User: Which surface does this antibody Fv cover on its target, a RelE family toxin from Promicromonospora?

Target: MSKRYSIAYRSSALRDLDKLRKSDQRAADKVKAAIDKLADEPRPWGSTKLSGHSEYRIAVNDHRVIYEISDAEVTVTVVKIGNRRDVYRGW

Starting Fv: VH: QVQLVESGAEVKKPGSSVKVSCKASGGIFNNYHFSWVRQAPGRGLEWMGRFNPAYDTTNYAQNFPGRVTITADKSTSTVYMELRSLTSDDTAVYYCARGGGGTHVDVWGQGTMVTVSS VL: AIRMTQSPSTLSASVGDRVTITCRASQTITNGVAWYQQKPGKAPKLLIYDDSLLESGVPSRFSGSGSGTEFTLTISSLQPDDFATYYCQQFSSGGSFTFGQGTRLEIK

Predicted structure:
Amino acid sequence: MSKRYSIAYRSSALRDLDKLRKSDQRAADKVKAAIDKLADEPRPWGSTKLSGHSEYRIAVNDHRVIYEISDAEVTVTVVKIGNRRDVYRGW
Amino acid sequence: QVQLVESGAEVKKPGSSVKVSCKASGGIFNNYHFSWVRQAPGRGLEWMGRFNPAYDTTNYAQNFPGRVTITADKSTSTVYMELRSLTSDDTAVYYCARGGGGTHVDVWGQGTMVTVSS
Amino acid sequence: AIRMTQSPSTLSASVGDRVTITCRASQTITNGVAWYQQKPGKAPKLLIYDDSLLESGVPSRFSGSGSGTEFTLTISSLQPDDFATYYCQQFSSGGSFTFGQGTRLEIK
């Protein structure tokens, strides 16, 4: 059967999620739920591979979750969470 | 290094079937999503369906009900598309394509011309 | 299934022009829109994905924007190599791709 991946967060991504929770708790709950599903399916149909980068992203309404997959460590690491209009700044 | 190489052109009669192959090289096969897209002469792009080898799942376009089957052979990194009950309206170039995620494609095969005529 | 409608169907323009192509969706798009360029006899080539992200190696004169149901591809200063047909494409969370019908960009 397929492996269940561990979910890890970079410190900055935890702060992103906390910031979203303070401004829009419903959106934060949906984002958290989508992240948790990556444990069972890290490469879902809705994933986007970022060109020129090793990361993937999923979309939750207008929000984006950028994450990495390590198949060797069986771990998904959440890198950044933000709104579609500004999450890619600095990329 | 990344290539999708499709099988050669085919001429078919109405009512028959065609199976086009797409051999992928470069990268780990299971890390990509594969799609089939066709284009009739002088016409636009028409998505037919796709395959995710990580979970052995497929999605098919609604406008080919029951006529399209997408399969794969992971040992040879090859994806197949079979289109049944051909009519002259199925004359088109058939492309395979892949993406690192499922939301778009970034590498395309060279296209396979399928001509359906009596 | 979500329909994608491009406008215009054909566009005549001169080298140096700023060109805008529009794609309208029958429903809100949340998983991003991609744009492809296709020259006669060739496979399509990805230009833009996730509405506004530029594919590696694509010239910066190409840009994408939009949200909701309306998306645009802009070429800021048209070059001879840009005369081609352009397609938008959406992905729904149900796994379906839909292409727009295409916009043929011709020399004026």

Model: It covers the loop from Glu41 to Ser51 and a neighbouring patch including Arg57, Arg64, Arg84 and Tyr88. All structures and binding outcomes here are computed predictions, not assay measurements. Numbering is sequential along each chain. Binder residues are labelled heavy-chain or light-chain; the rest are the target's.

User: Heavy-chain Tyr55 in CDR-H2 rests against Glu41 and hydrogen-bonds to the Arg43 backbone. Could p.Tyr55Ser strengthen binding?

Model: Yes, predicted binding improves, and this becomes the parent. Serine only grazes Glu41, so contacts don't explain the gain; perhaps the ring fits poorly here.

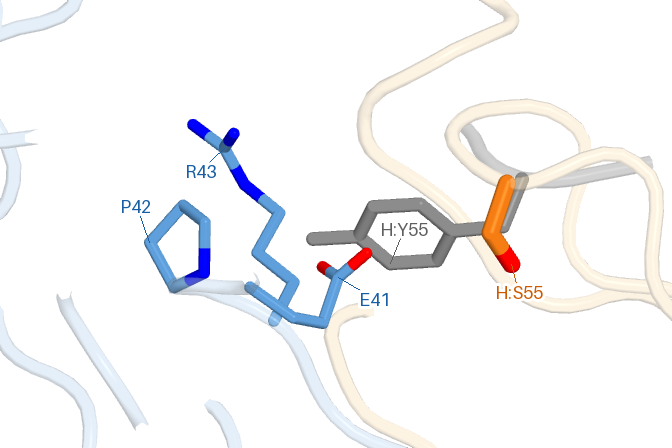
Heavy-chain p.Tyr55Ser near Glu41 and Arg43, with the old side chain gray, the new one orange and target residues blue. In every panel, a dashed line is a polar contact in that particular model; the discussion ignores those that don't recur across predictions.

User: Imagine heavy-chain p.Gly100Ala with light-chain p.Glu55Asp. The glycine skims Lys49 and Tyr56; the glutamate hydrogen-bonds to Ser51. How does affinity compare?

Model: Predicted affinity is roughly unchanged, so the parent stays. Alanine meets Lys49, aspartate keeps the Ser51 bond, and heavy-chain His104 reaches Thr48, without net benefit.

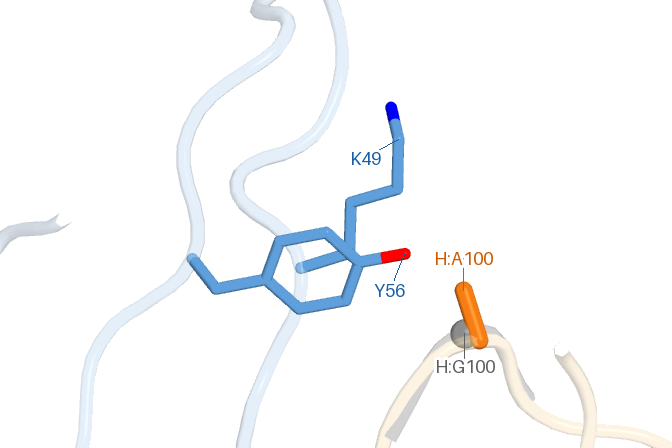
Heavy-chain p.Gly100Ala beside Lys49 and Tyr56.

User: Light-chain Ser56 hydrogen-bonds to Ser51 and the Gly52 backbone. Does p.Ser56Val gain or lose affinity?

Model: Neither, in the prediction, and it isn't kept. Valine retains the backbone bond to Ser51 and packs there, possibly offsetting the lost side-chain bonds.

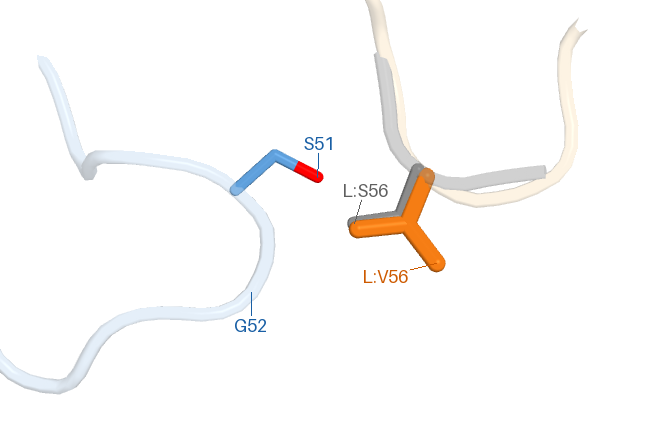
Light-chain p.Ser56Val beside Ser51 and Gly52.

User: Light-chain Asp50 in CDR-L2 forms salt bridges with Arg57 and Arg64 and hydrogen-bonds to Tyr88. Does p.Asp50Gly bind better?

Model: No, predicted binding is far worse, with no reliable placement of the binder. Removing the carboxylate probably leaves both arginines without their shared partner.

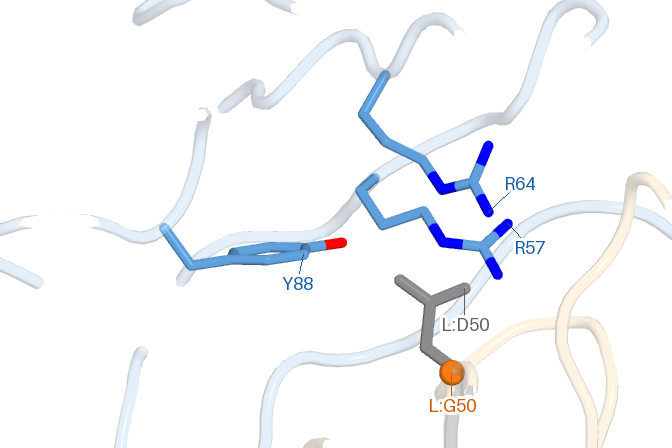
Light-chain p.Asp50Gly, overlaid on the parent's pose, with Arg57, Arg64 and Tyr88.

User: Heavy-chain Asn31 touches Arg43, and light-chain Leu53 touches Tyr88. Could heavy-chain p.Asn31Ser with light-chain p.Leu53Tyr boost binding?

Model: No, the pair likely weakens it greatly, and the binding arrangement becomes uncertain. Tyrosine may crowd Tyr88, or serine may lose Arg43; this trial cannot separate them.

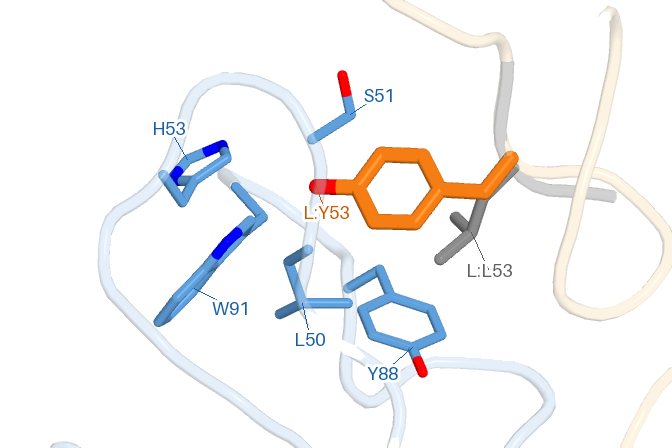
Light-chain p.Leu53Tyr among Leu50, Ser51, His53, Tyr88 and Trp91.

User: Heavy-chain Gly102 in CDR-H3 bonds backbone-to-backbone with Trp45 and Ser47. How would p.Gly102Ser compare?

Model: Expected affinity is much lower, and no convincing complex emerges. Such close backbone pairing may depend on glycine's small size and flexibility.

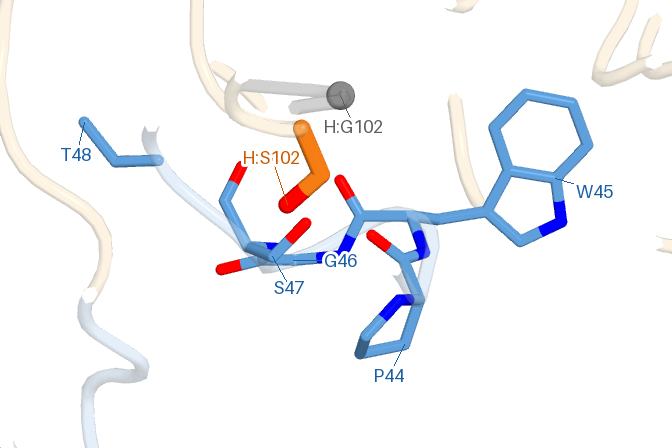
Heavy-chain p.Gly102Ser, overlaid on the parent's pose, beside Pro44 through Thr48.

User: Light-chain Asn31 in CDR-L1 hydrogen-bonds to Arg57 through backbone and side chain. Is p.Asn31Pro a gain or a loss?

Model: A predicted loss. Proline merely brushes Arg57 and Arg64, and light-chain Thr30 leaves Asn61. Its rigid, nonpolar ring probably suits this polar spot poorly.

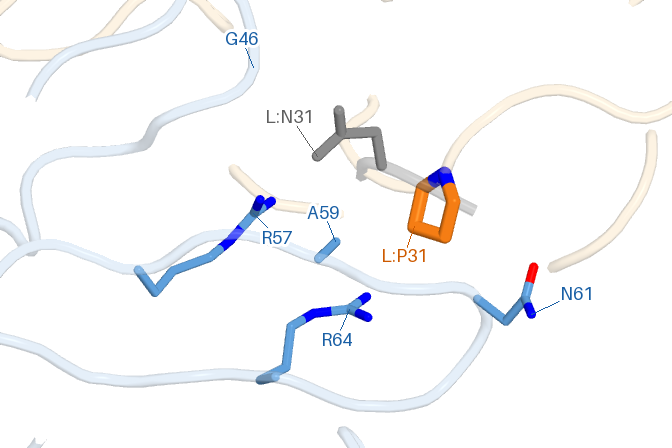
Light-chain p.Asn31Pro near Arg57, Asn61 and Arg64.

User: Does light-chain p.Asn31Asp, at that same Arg57 contact, help alongside heavy-chain p.Ser55Lys, where serine grazes Glu41?

Model: Yes, modelled binding rises, and both mutations enter the parent. Lysine bonds to the Asp40 backbone and lies against Glu41, while aspartate keeps the backbone bond to Arg57. Each plausibly complements nearby charge, but neither can be credited alone.

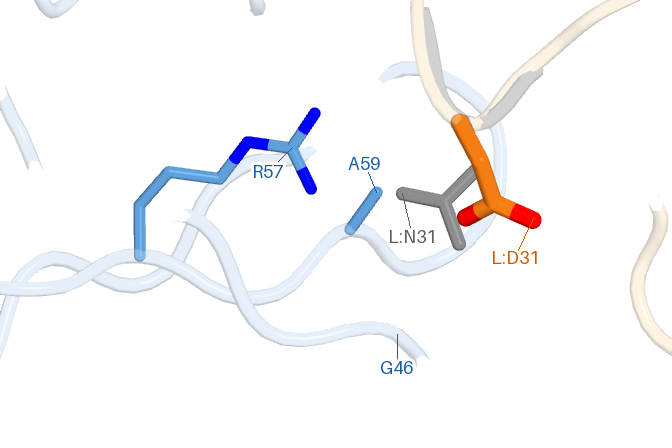
Light-chain p.Asn31Asp near Gly46, Arg57 and Ala59.

User: Heavy-chain Gly101 lightly touches Ser47, Thr48, Lys49 and Tyr56. Could p.Gly101Leu improve binding?

Model: No, predicted binding drops sharply, leaving no trustworthy pose. There is probably too little room for leucine.

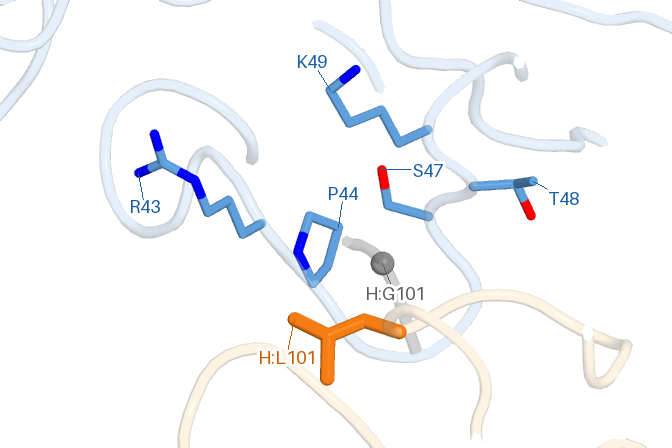
Heavy-chain p.Gly101Leu near Arg43, Ser47, Thr48 and Lys49.

User: Light-chain Asp31 bonds to Arg57 through its backbone. What affinity would p.Asp31Phe have?

Model: Far lower than the parent's, by prediction. Phenylalanine keeps that bond and contacts Gly46 and Ala59, and light-chain Ile29 bonds to Arg84, but heavy-chain Lys55 loses Asp40. Together with proline, this suggests the position prefers small polar residues.

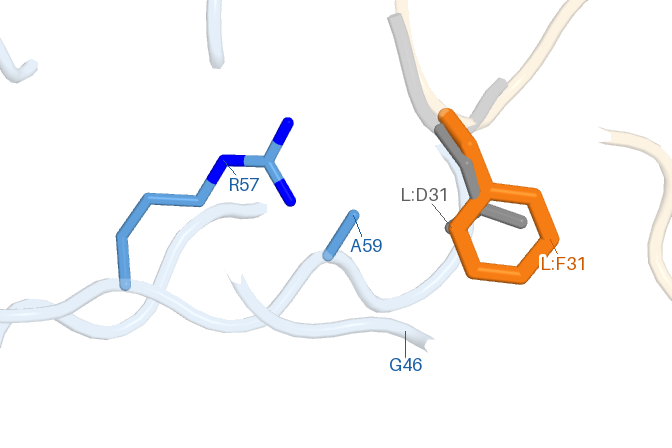
Light-chain p.Asp31Phe near Gly46, Arg57 and Ala59.

User: Heavy-chain Lys55 contacts Asp40 and Glu41; heavy-chain Gly100 skims Arg43, Lys49 and Tyr56. Does p.Lys55Phe with p.Gly100Asp gain or lose affinity?

Model: It loses predicted affinity, although aspartate forms a salt bridge with Lys49 and hydrogen-bonds to Tyr56. Phenylalanine touches Ser2 and Glu41 but lacks the Asp40 bond. An unwelcome ring would fit the earlier tyrosine result, though either mutation could be responsible.

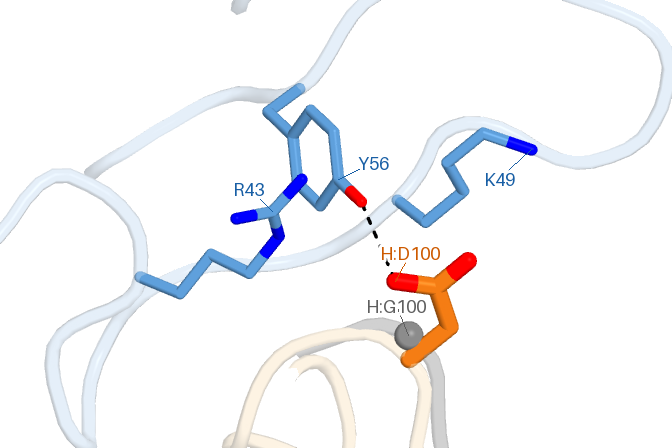
Heavy-chain p.Gly100Asp near Arg43, Lys49 and Tyr56.

User: Light-chain Tyr49, in the framework, lies across Thr48, Leu50 and Ser51 and bonds to the Ser51 backbone. Does p.Tyr49Gly help?

Model: No, computed binding is far worse. Glycine makes no lasting contact, and the heavy chain gains bonds to Lys49 and Ser51 but loses contacts with Arg43 and Asp40. The ring probably steadies the whole interface.

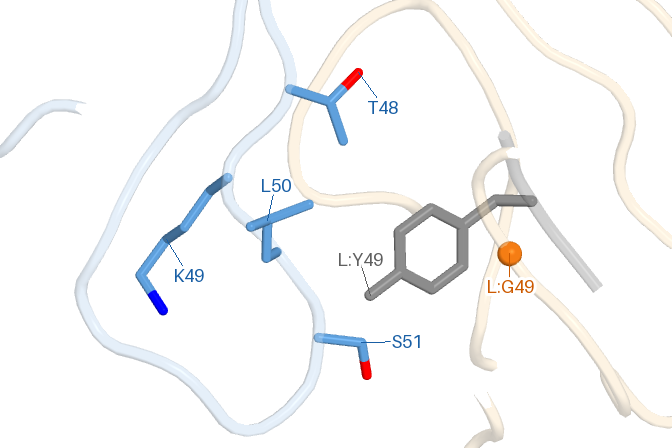
Light-chain p.Tyr49Gly beside Thr48 through Ser51.

User: Light-chain Ser56 still bonds to Ser51 and Gly52. Could p.Ser56Val boost binding in the current parent?

Model: Yes, it likely does, and it is carried forward. Valine again packs against Ser51 and keeps the backbone bond, so local contacts don't explain the different outcome. Its benefit may depend on the two mutations adopted since.

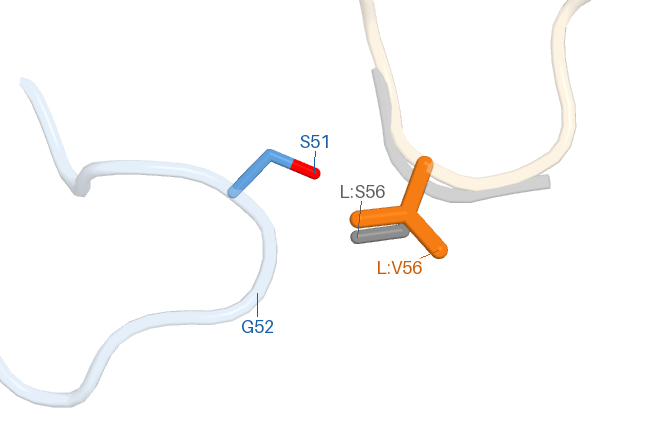
Light-chain p.Ser56Val with Ser51 and Gly52.

User: Heavy-chain Thr103 pairs with the Trp45 and Ser47 backbones, sits against Gly46 and hydrogen-bonds to Thr48. How would p.Thr103Ser compare?

Model: Predicted affinity is much lower. Serine keeps those bonds and adds one to Ser47, but the Gly46 packing disappears, as does light-chain Gly66's bond to Arg84. Threonine's methyl may fill a gap and brace the loop.

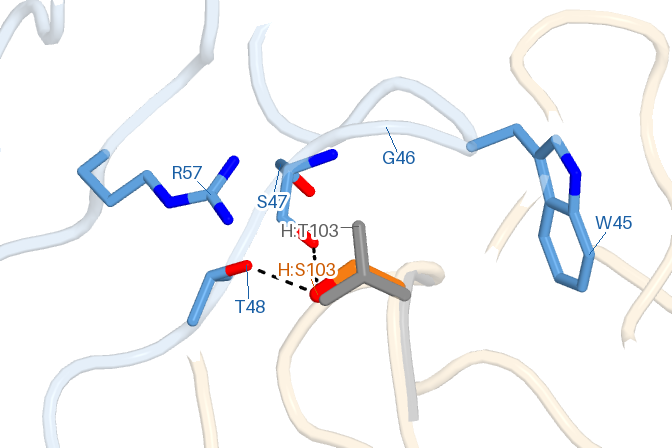
Heavy-chain p.Thr103Ser beside Trp45 through Thr48 and Arg57.

User: Heavy-chain Gly102 now pairs with the Ser47 backbone. Gain or loss for p.Gly102Thr?

Model: A large predicted loss. Threonine keeps that pairing, touches Trp45 and bonds to Gly46, and other contacts appear. However, heavy-chain His33 loses Arg43 and Trp45, and heavy-chain Asn52 loses Glu41. As with serine, a side chain here seems to disturb the fit.

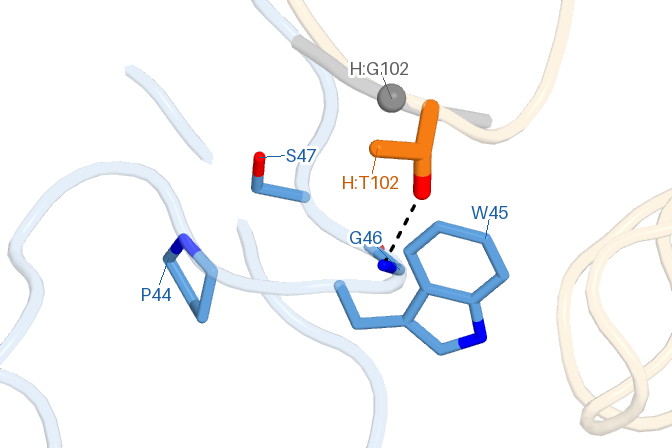
Heavy-chain p.Gly102Thr beside Pro44 through Ser47.

User: Which design is best overall?

Model: The one with heavy-chain p.Tyr55Lys and light-chain p.Asn31Asp and p.Ser56Val. Its predicted binding is far better than the start's, with a confidently modelled interface.

Final Fv: VH: QVQLVESGAEVKKPGSSVKVSCKASGGIFNNYHFSWVRQAPGRGLEWMGRFNPAKDTTNYAQNFPGRVTITADKSTSTVYMELRSLTSDDTAVYYCARGGGGTHVDVWGQGTMVTVSS VL: AIRMTQSPSTLSASVGDRVTITCRASQTITDGVAWYQQKPGKAPKLLIYDDSLLEVGVPSRFSGSGSGTEFTLTISSLQPDDFATYYCQQFSSGGSFTFGQGTRLEIK

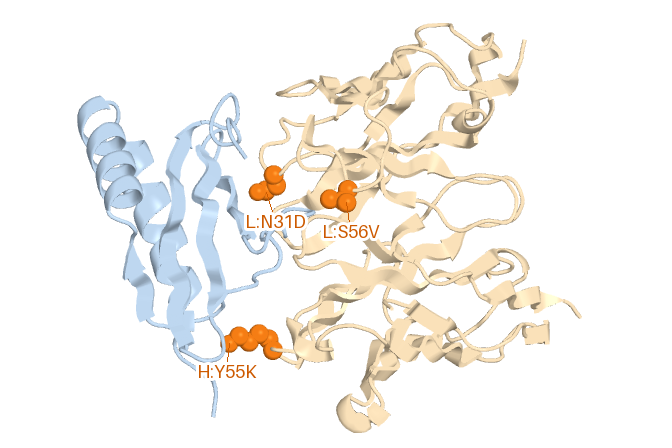
The final complex, target pale blue and binder pale orange, with side chains differing from the start as orange spheres.

User: What does this target want from a binder?

Model: The predictions favor a close fit along Trp45 to Thr48, with glycines at heavy-chain 101 and 102 and threonine at 103. Heavy-chain His33, Arg50 and Asn52 and light-chain Phe91 surround Trp45, though no trial tests them. Light-chain Tyr49 supplies a ring against Leu50 and Ser51, and light-chain Asp50 a negative charge for Arg57 and Arg64.

At the edges, they favor a small polar residue at light-chain 31, serine or lysine at heavy-chain 55 and, in this background, valine at light-chain 56. They disfavor enlarging those two glycines, trimming the threonine, tyrosine or aspartate anchors, and proline or phenylalanine at light-chain 31. Extra contacts alone don't ensure better predicted binding.